Reading a nanobody interface on an Arthrobacter Hpt domain

The target is an Hpt domain-containing protein from an unclassified Arthrobacter, and the sequence shown may be just one domain of it.

Target sequence: MMHRGGQPRLIALGTLLDLSEQMGARTCRQYIGNYLSMWDGRFTRLVQAVEHQDFDAAMDVVLSIKISSHMAGAERLSALASQAQDLVAAYDLAGLRNMVQTIDRCGTETMSFLSASLDVEVSR

The site is largely helical. It includes the target's nonpolar L13, L16, L17, F113 and L118, the polar S20 and S117, the charged R29 and R76, and loop residues near the N terminus.

The binder is a nanobody of 121 residues, numbered sequentially along the chain rather than by an antibody scheme.

Starting binder: QVQLVESGGGLVQPGGSLRLSCAASGIILSDYIVGWYRQAPGKQRELVARSIVPTLLTYADSVKGRFTISRDNDKSTVYLQMNSLKPEDTAVYYCNIIGFDSYSDTLIESWGQGTQVTVSS

Predicted structure:
Amino acid sequence: MMHRGGQPRLIALGTLLDLSEQMGARTCRQYIGNYLSMWDGRFTRLVQAVEHQDFDAAMDVVLSIKISSHMAGAERLSALASQAQDLVAAYDLAGLRNMVQTIDRCGTETMSFLSASLDVEVSR
Amino acid sequence: QVQLVESGGGLVQPGGSLRLSCAASGIILSDYIVGWYRQAPGKQRELVARSIVPTLLTYADSVKGRFTISRDNDKSTVYLQMNSLKPEDTAVYYCNIIGFDSYSDTLIESWGQGTQVTVSS
Repeated sequence: MMHRGGQPRLIALGTLLDLSEQMGARTCRQYIGNYLSMWDGRFTRLVQAVEHQDFDAAMDVVLSIKISSHMAGAERLSALASQAQDLVAAYDLAGLRNMVQTIDRCGTETMSFLSASLDVEVSR
Repeated sequence: QVQLVESGGGLVQPGGSLRLSCAASGIILSDYIVGWYRQAPGKQRELVARSIVPTLLTYADSVKGRFTISRDNDKSTVYLQMNSLKPEDTAVYYCNIIGFDSYSDTLIESWGQGTQVTVSS
């Protein structure tokens, strides 16, 4: 599946297939479950870093979101994190504040889709 | 235009088998999560089986070991093999697909019209 053209897909099913084939269905579900359980913490860290104008903390968490989302097949969230990475590097606080809202919506949609579709128990 | 057409329902005795088919047109099936749901009279629609990808499957506890979801992406068809049928499996069965259109940034969900399965004692 190509990610070129319009907007990246919310979830790349090919990535989930590859992950499941490499590690097995049970381990894949566990990996995604951990990914889901960490989202609230990651998003909270991002909001706090931006509110406190802590660009080092913002970079750390944006990279964490970018890499973990890419591995989970969450292509759109990963692409937004990549854009946020550029904004952090440019010290663009106004851009980051707008991006946080977009990441919130995309992240919520991503986690809801993965949780419902994969029937994965989150962190309990 | 996405269209889902179920077939294979009918009347069967307890212990019998049926195979449901769902022909999907207007999509590339490999880009979609596929599933079967059912709704008995007076009950909420419930998940029966889901195939996120061919190697990542989910089943309701009540059907594990008896039902098997599968798909043939090349023929754009989703299947549900139902064995050891019980009266409580009586319901309308619906095919479902969920996918993402990257150009419109839109989640596409579609349902078939349903096919009746009746398991009579």

All structures and binding outcomes here come from computed models, not from measurements. Each mutant is compared with the parent, the best design so far, which is initially the starting binder. Substitutions are always in the binder.

Probably, S to A at position 102, in CDR3, leaves predicted binding about as tight as before. The serine only grazes target R9, while the alanine rests against target H3. Elsewhere, binder L56 trades target R29 for S20, binder T55 loses a backbone hydrogen bond to target S20, and binder I98 leaves target F113. The hydroxyl seems dispensable, and the parent stays.

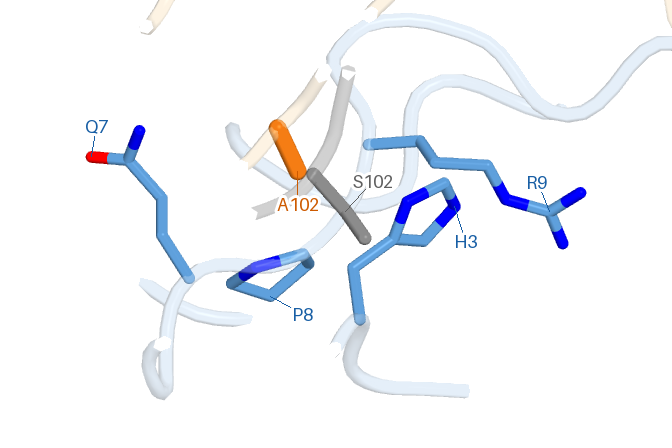
S to A at position 102, with the old side chain gray, the new one orange, and target H3, Q7, P8 and R9 blue. Here and below, any dashes link polar atoms that lie close in one sampled model; the description keeps to bonds found in a majority of the models.

The D to Q change at position 31, in CDR1, hurts predicted binding. The aspartate makes only glancing contact with target M1 and L13, and the mutant cannot be placed on the target with confidence. Glutamine is longer and uncharged, but such faint contacts do not explain the loss. The aspartate is kept.

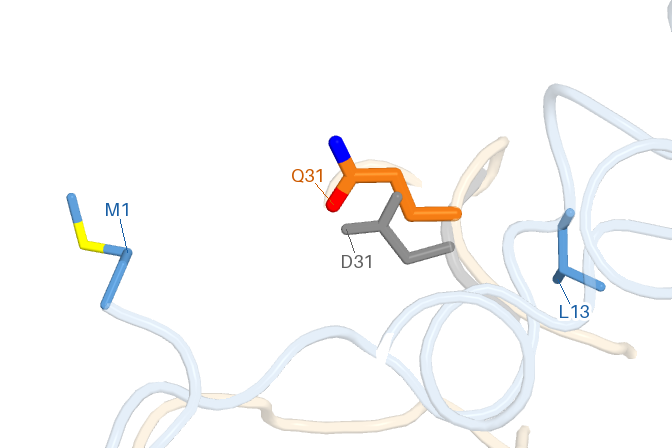
D to Q at position 31, with target M1 and L13.

With Y to F applied at position 103, in CDR3, predicted binding is maintained. Neither ring holds a steady contact with the target, so the missing hydroxyl presumably has no partner to lose. Binder L56 picks up target S20, but the parent stands.

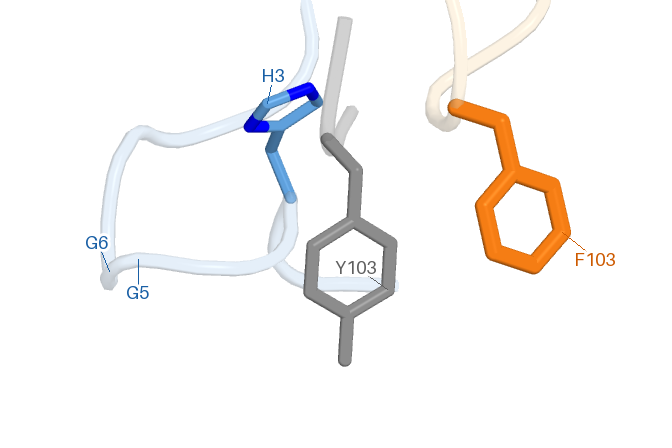
Y to F at position 103, with target H3, G5 and G6.

Introducing I to F at position 98, in CDR3, is predicted to raise binding. Both side chains lie against target F113, but a broad aromatic ring may cover that phenylalanine better than a branched aliphatic group does. Binder Y103 also gains target R4, while binder R50 loses its hydrogen bonds to the backbone of target A116 and S117. This mutant becomes the parent.

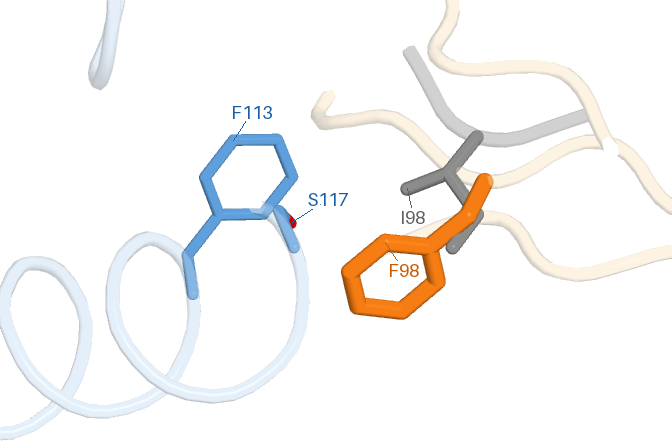
I to F at position 98, with target F113 and S117.

S to D at position 30, in CDR1, probably leaves the modelled binding just as tight. Either residue merely brushes target L13, so the new charge likely sits at the rim, where water can reach it. Binder L107 gains target E109 and binder Y103 loses target R4. The substitution is not kept.

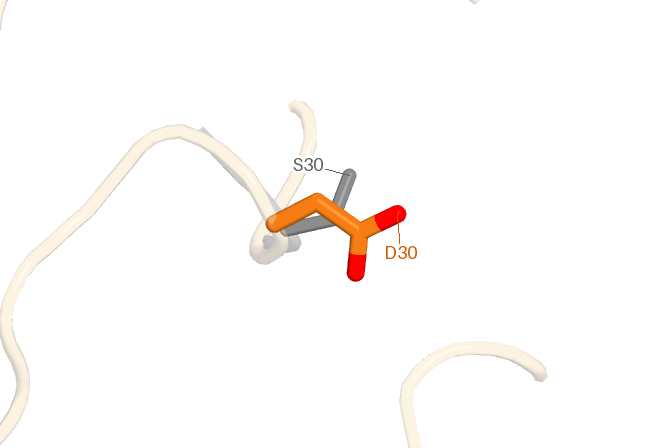
S to D at position 30, with no target residue near enough to draw.

The combination of T to S at position 58, in CDR2, and F to I at position 100, in CDR3, is neutral for predicted binding. T58 hydrogen-bonds to target R29 and lies against D119, whereas serine hardly reaches R29. F100 touches target L10 and R76, and isoleucine keeps only L10. Binder R50 regains its bond to target A116, which may offset these losses. The separate effects are unknown, and the parent is unchanged.

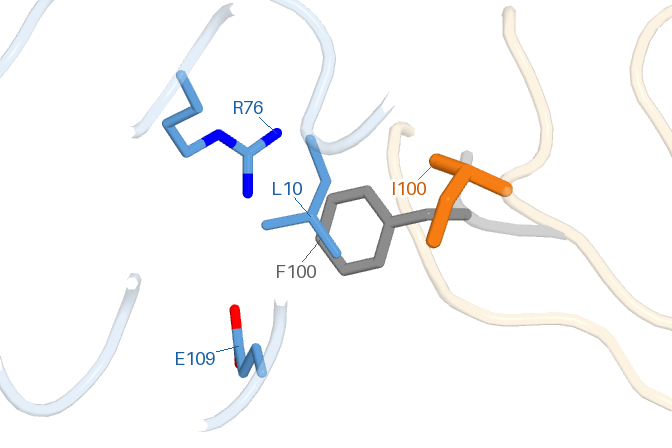
F to I at position 100, with target L10, R76 and E109.

With T to G applied at position 55, in CDR2, predicted binding is sharply reduced. The parent's threonine sits against target L17, and the mutant has no reliable docked position. Glycine removes the side chain and frees the backbone, so it may cost both the contact and the shape of the loop. Threonine stays.

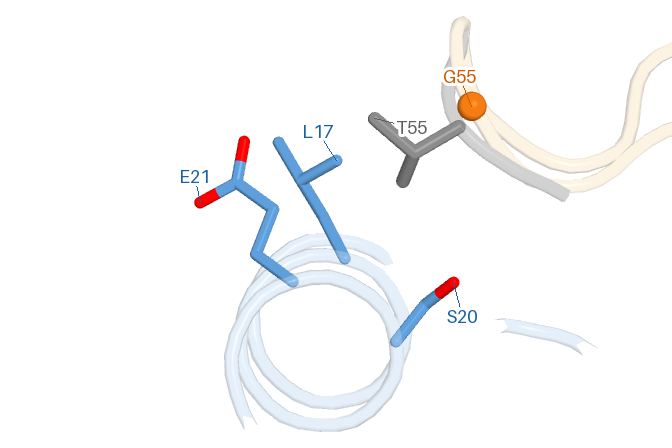
T to G at position 55, with target L17, S20 and E21.

Introducing I to N at position 52 together with L to Y at position 56, both in CDR2, is predicted to lower binding greatly. In the parent, I52 lies against target S117 and L118, and L56 against target A25 and R29. The model finds no convincing placement for the mutant. Asparagine may be too polar beside L118, or tyrosine too bulky beside A25, but the two cannot be separated. Both are discarded.

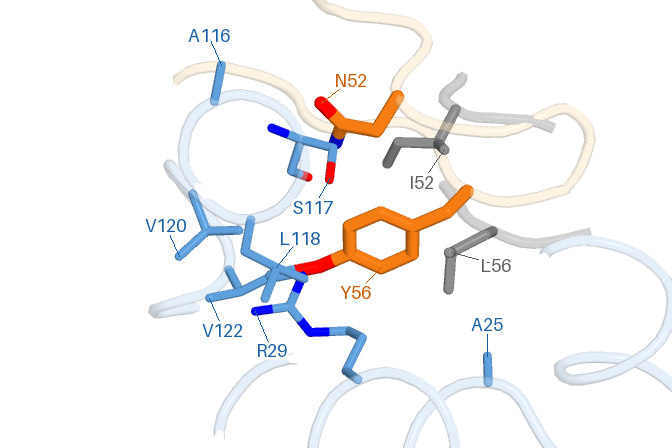
I to N at position 52 and L to Y at position 56, with target residues including A25, R29, S117 and L118.

Probably, L to Y at position 56 paired with L to P at position 107, in CDR3, leaves predicted binding much weaker. The leucines normally meet target A25 and R29, and target F113, respectively, and this mutant also docks without confidence. Tyrosine 56 is common to both pairs, which makes it suspect, but proline could disturb CDR3 on its own. The parent keeps both leucines.

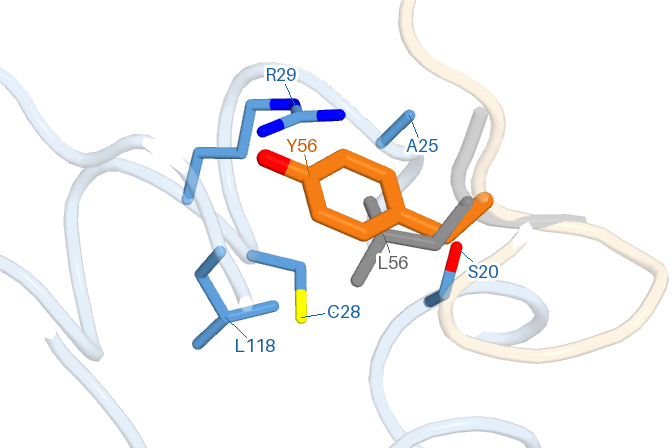
L to Y at position 56, laid onto the earlier design's pose, with target S20, A25, C28, R29 and L118.

The joint change of Y to G at position 32, in CDR1, and L to I at position 57, in CDR2, badly hurts predicted binding. Y32 scarcely meets target L13, and L57 bonds to target R29 through its backbone, which isoleucine could also do. The contacts therefore do not explain why the mutant's placement is uncertain, though altered loop shape is possible. Neither substitution is kept.

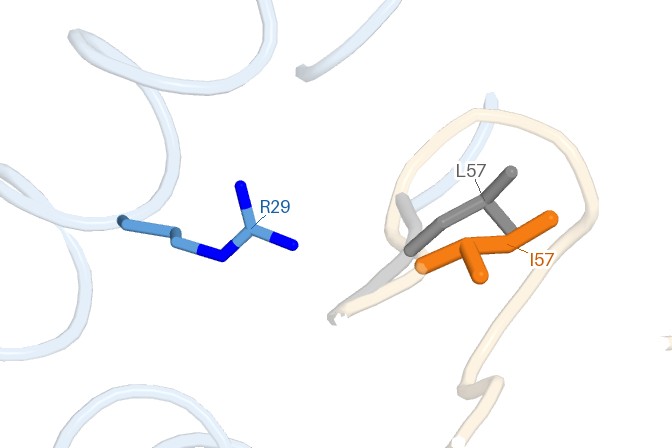
L to I at position 57, with target R29.

With S to A applied at position 102, now on the F98 parent, predicted binding is maintained. Serine and alanine both touch target H3, and nothing else shifts. Again the hydroxyl appears to add little, and the parent stays.

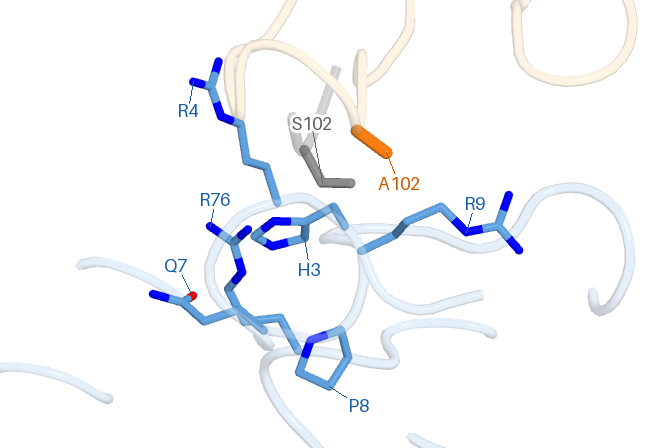
S to A at position 102, with target residues including H3, R4, R9 and R76.

Introducing Y to H at position 103 is expected to leave binding intact. Tyrosine leans on target R4, the smaller histidine only skims it, and binder R50 recovers its bond to target A116. The R4 contact comes and goes among mutants of similar standing, so it is probably minor. Histidine is not adopted.

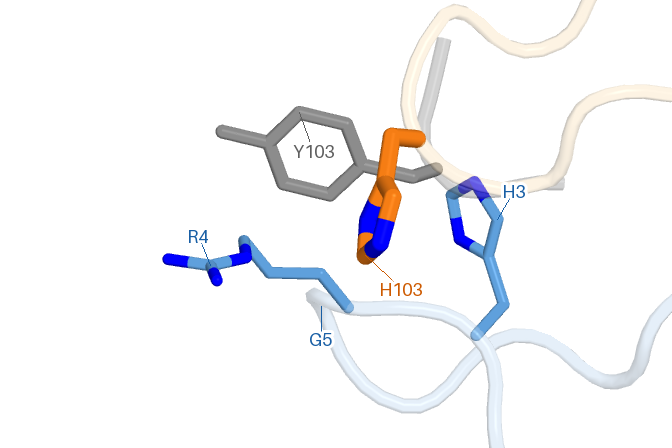
Y to H at position 103, with target H3, R4 and G5.

S to K at position 102 probably leaves the modelled binding as tight as the parent's. Lysine keeps the contact with target H3 and adds a backbone hydrogen bond to it, while binder Y103 loses target R4. Serine, alanine and lysine all fare alike, which suggests an exposed position with room to spare. Serine remains.

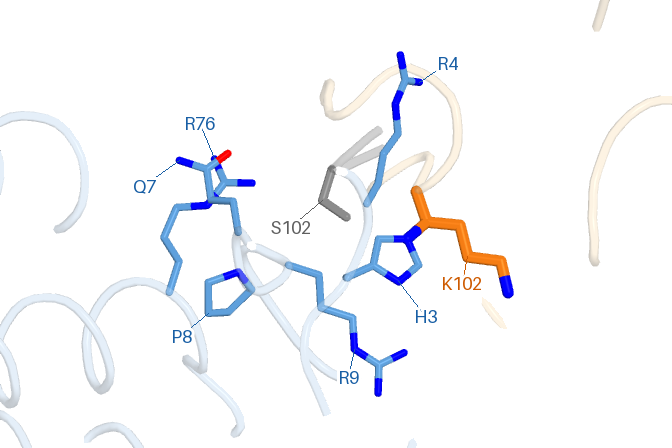
S to K at position 102, with target residues including H3, R4, Q7 and R9.

The D to P change at position 105, in CDR3, is neutral for predicted binding. Aspartate forms a salt bridge with target R76, whereas proline touches target Q7 and bonds to R76 through its backbone. Binder R50 regains target A116, binder I33 loses target S117, and binder F100 loses R76. The salt bridge thus looks replaceable, at least when another bond takes over. The parent is retained.

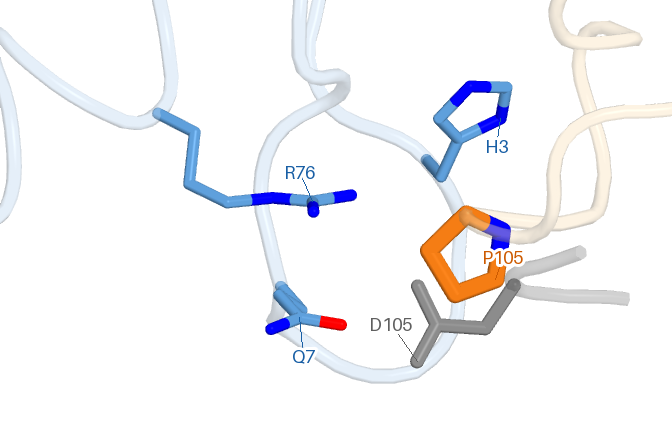
D to P at position 105, with the old binder laid onto the new pose, and target H3, Q7 and R76.

With T to I applied at position 58, predicted binding is enhanced. Threonine's hydrogen bond to target R29 and contact with D119 give way to nonpolar contacts with target L118 and V120. Binder R50 again bonds to the backbone of target A116 and S117, while binder Y103 loses target R4. Burying nonpolar surface plausibly pays more here than the R29 bond, whose loss was also tolerated in the serine mutant. This is the new parent, carrying F98 and I58.

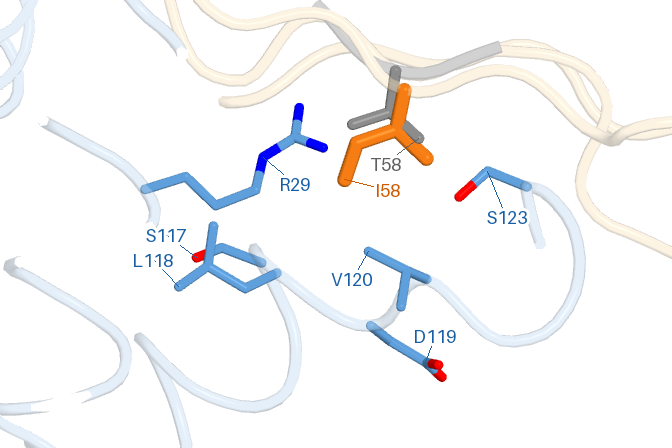
T to I at position 58, with target residues including R29, L118, D119 and V120.

Introducing D to G at position 105 along with L to R at position 107 is predicted to lower binding. Aspartate touches target H3, hydrogen-bonds to Q7 and pairs with R76, but glycine is left only faintly near Q7 and R76. Leucine covers target F113, while arginine finds no stable partner, although binder F100 now reaches F113. Since proline at 105 was tolerated, the lost salt bridge may not be the whole story. Glycine's flexibility or a charge beside F113 could each contribute, and the pair is dropped.

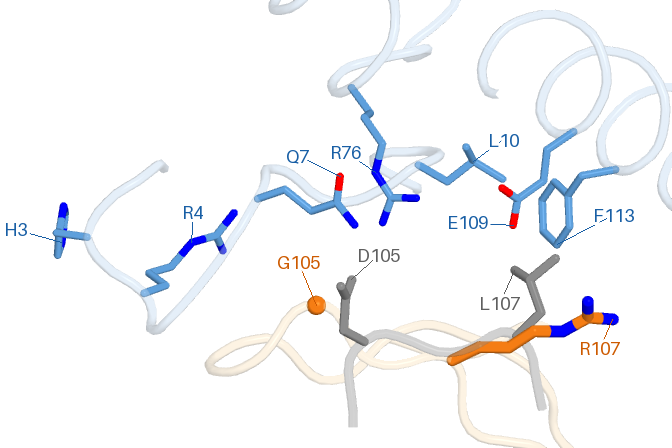
D to G at position 105 and L to R at position 107, with target residues including H3, Q7, R76 and F113.

Probably, V to T at position 53, in CDR2, leaves predicted binding far weaker. Valine nestles against target L13, L16 and L17. Threonine keeps L16 and L17 but loses L13, and binder T55 loses a backbone hydrogen bond to target S20. The two side chains are nearly the same shape, so the likely cost is a hydroxyl placed among leucines that cannot bond to it. Valine stays.

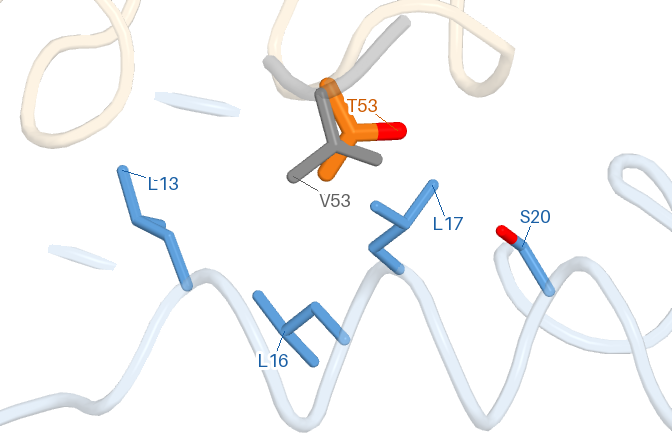
V to T at position 53, with target L13, L16, L17 and S20.

The combination of I to V at position 33, in CDR1, and F to Y at position 100 helps predicted binding. I33 touches target L13, F113 and S117, and the smaller valine keeps only F113. Tyrosine retains phenylalanine's contacts with target L10 and R76, gives up R9, and adds a hydrogen bond to R76. That bond is a plausible source of the gain, but valine may also fit better, and neither substitution is tested alone. Both are carried forward.

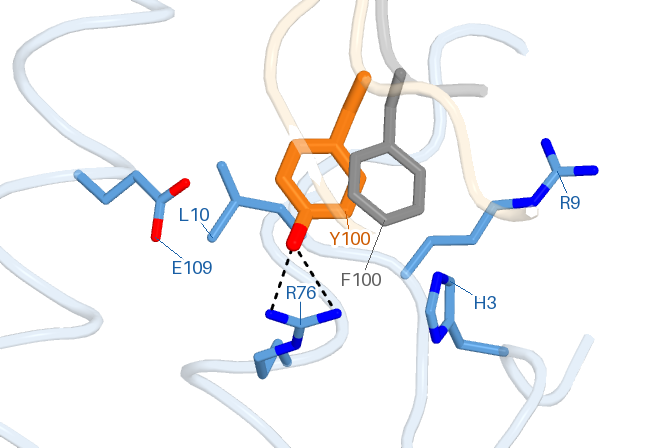
F to Y at position 100, with target H3, R9, L10, R76 and E109.

This mutant is the best design overall, differing from the start by V33, I58, F98 and Y100. It is predicted to bind far better than the starting binder, though its modelled interface is only moderately confident.

Final binder: QVQLVESGGGLVQPGGSLRLSCAASGIILSDYVVGWYRQAPGKQRELVARSIVPTLLIYADSVKGRFTISRDNDKSTVYLQMNSLKPEDTAVYYCNIFGYDSYSDTLIESWGQGTQVTVSS

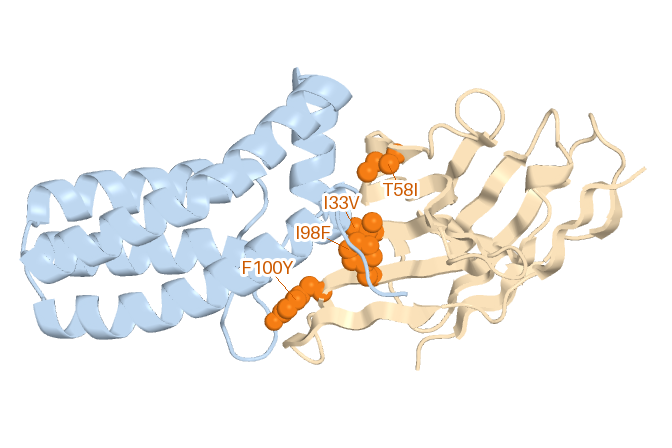
The whole final complex, with the target pale blue, the binder pale orange, and side chains that differ from the start as orange spheres.

The predictions favor nonpolar side chains on the target's nonpolar helical patches. In CDR2, this means valine at 53 against target L13, L16 and L17, isoleucines at 52 and 58 against target L118, and leucine at 56 against target A25 and C28. Target F113 is best served by an aromatic ring at binder position 98, accompanied by V33 and L107.

Polar contacts surround these patches in the favored design. Binder T55 bonds to target S20 while covering L17, the binder backbone at 57 meets target R29, and binder R50 bonds to the backbone of target A116 and S117 and pairs with D119. Target R76 is met by binder Y100 and D105, although proline can stand in at 105. Binder positions 30, 102 and 103 tolerate the substitutions tried.

The predictions argue against a hydroxyl at binder position 53, glycine at 55 and glutamine at 31. They also disfavor the pairs N52 with Y56, Y56 with P107, G32 with I57, and G105 with R107, without showing which member of each pair is responsible.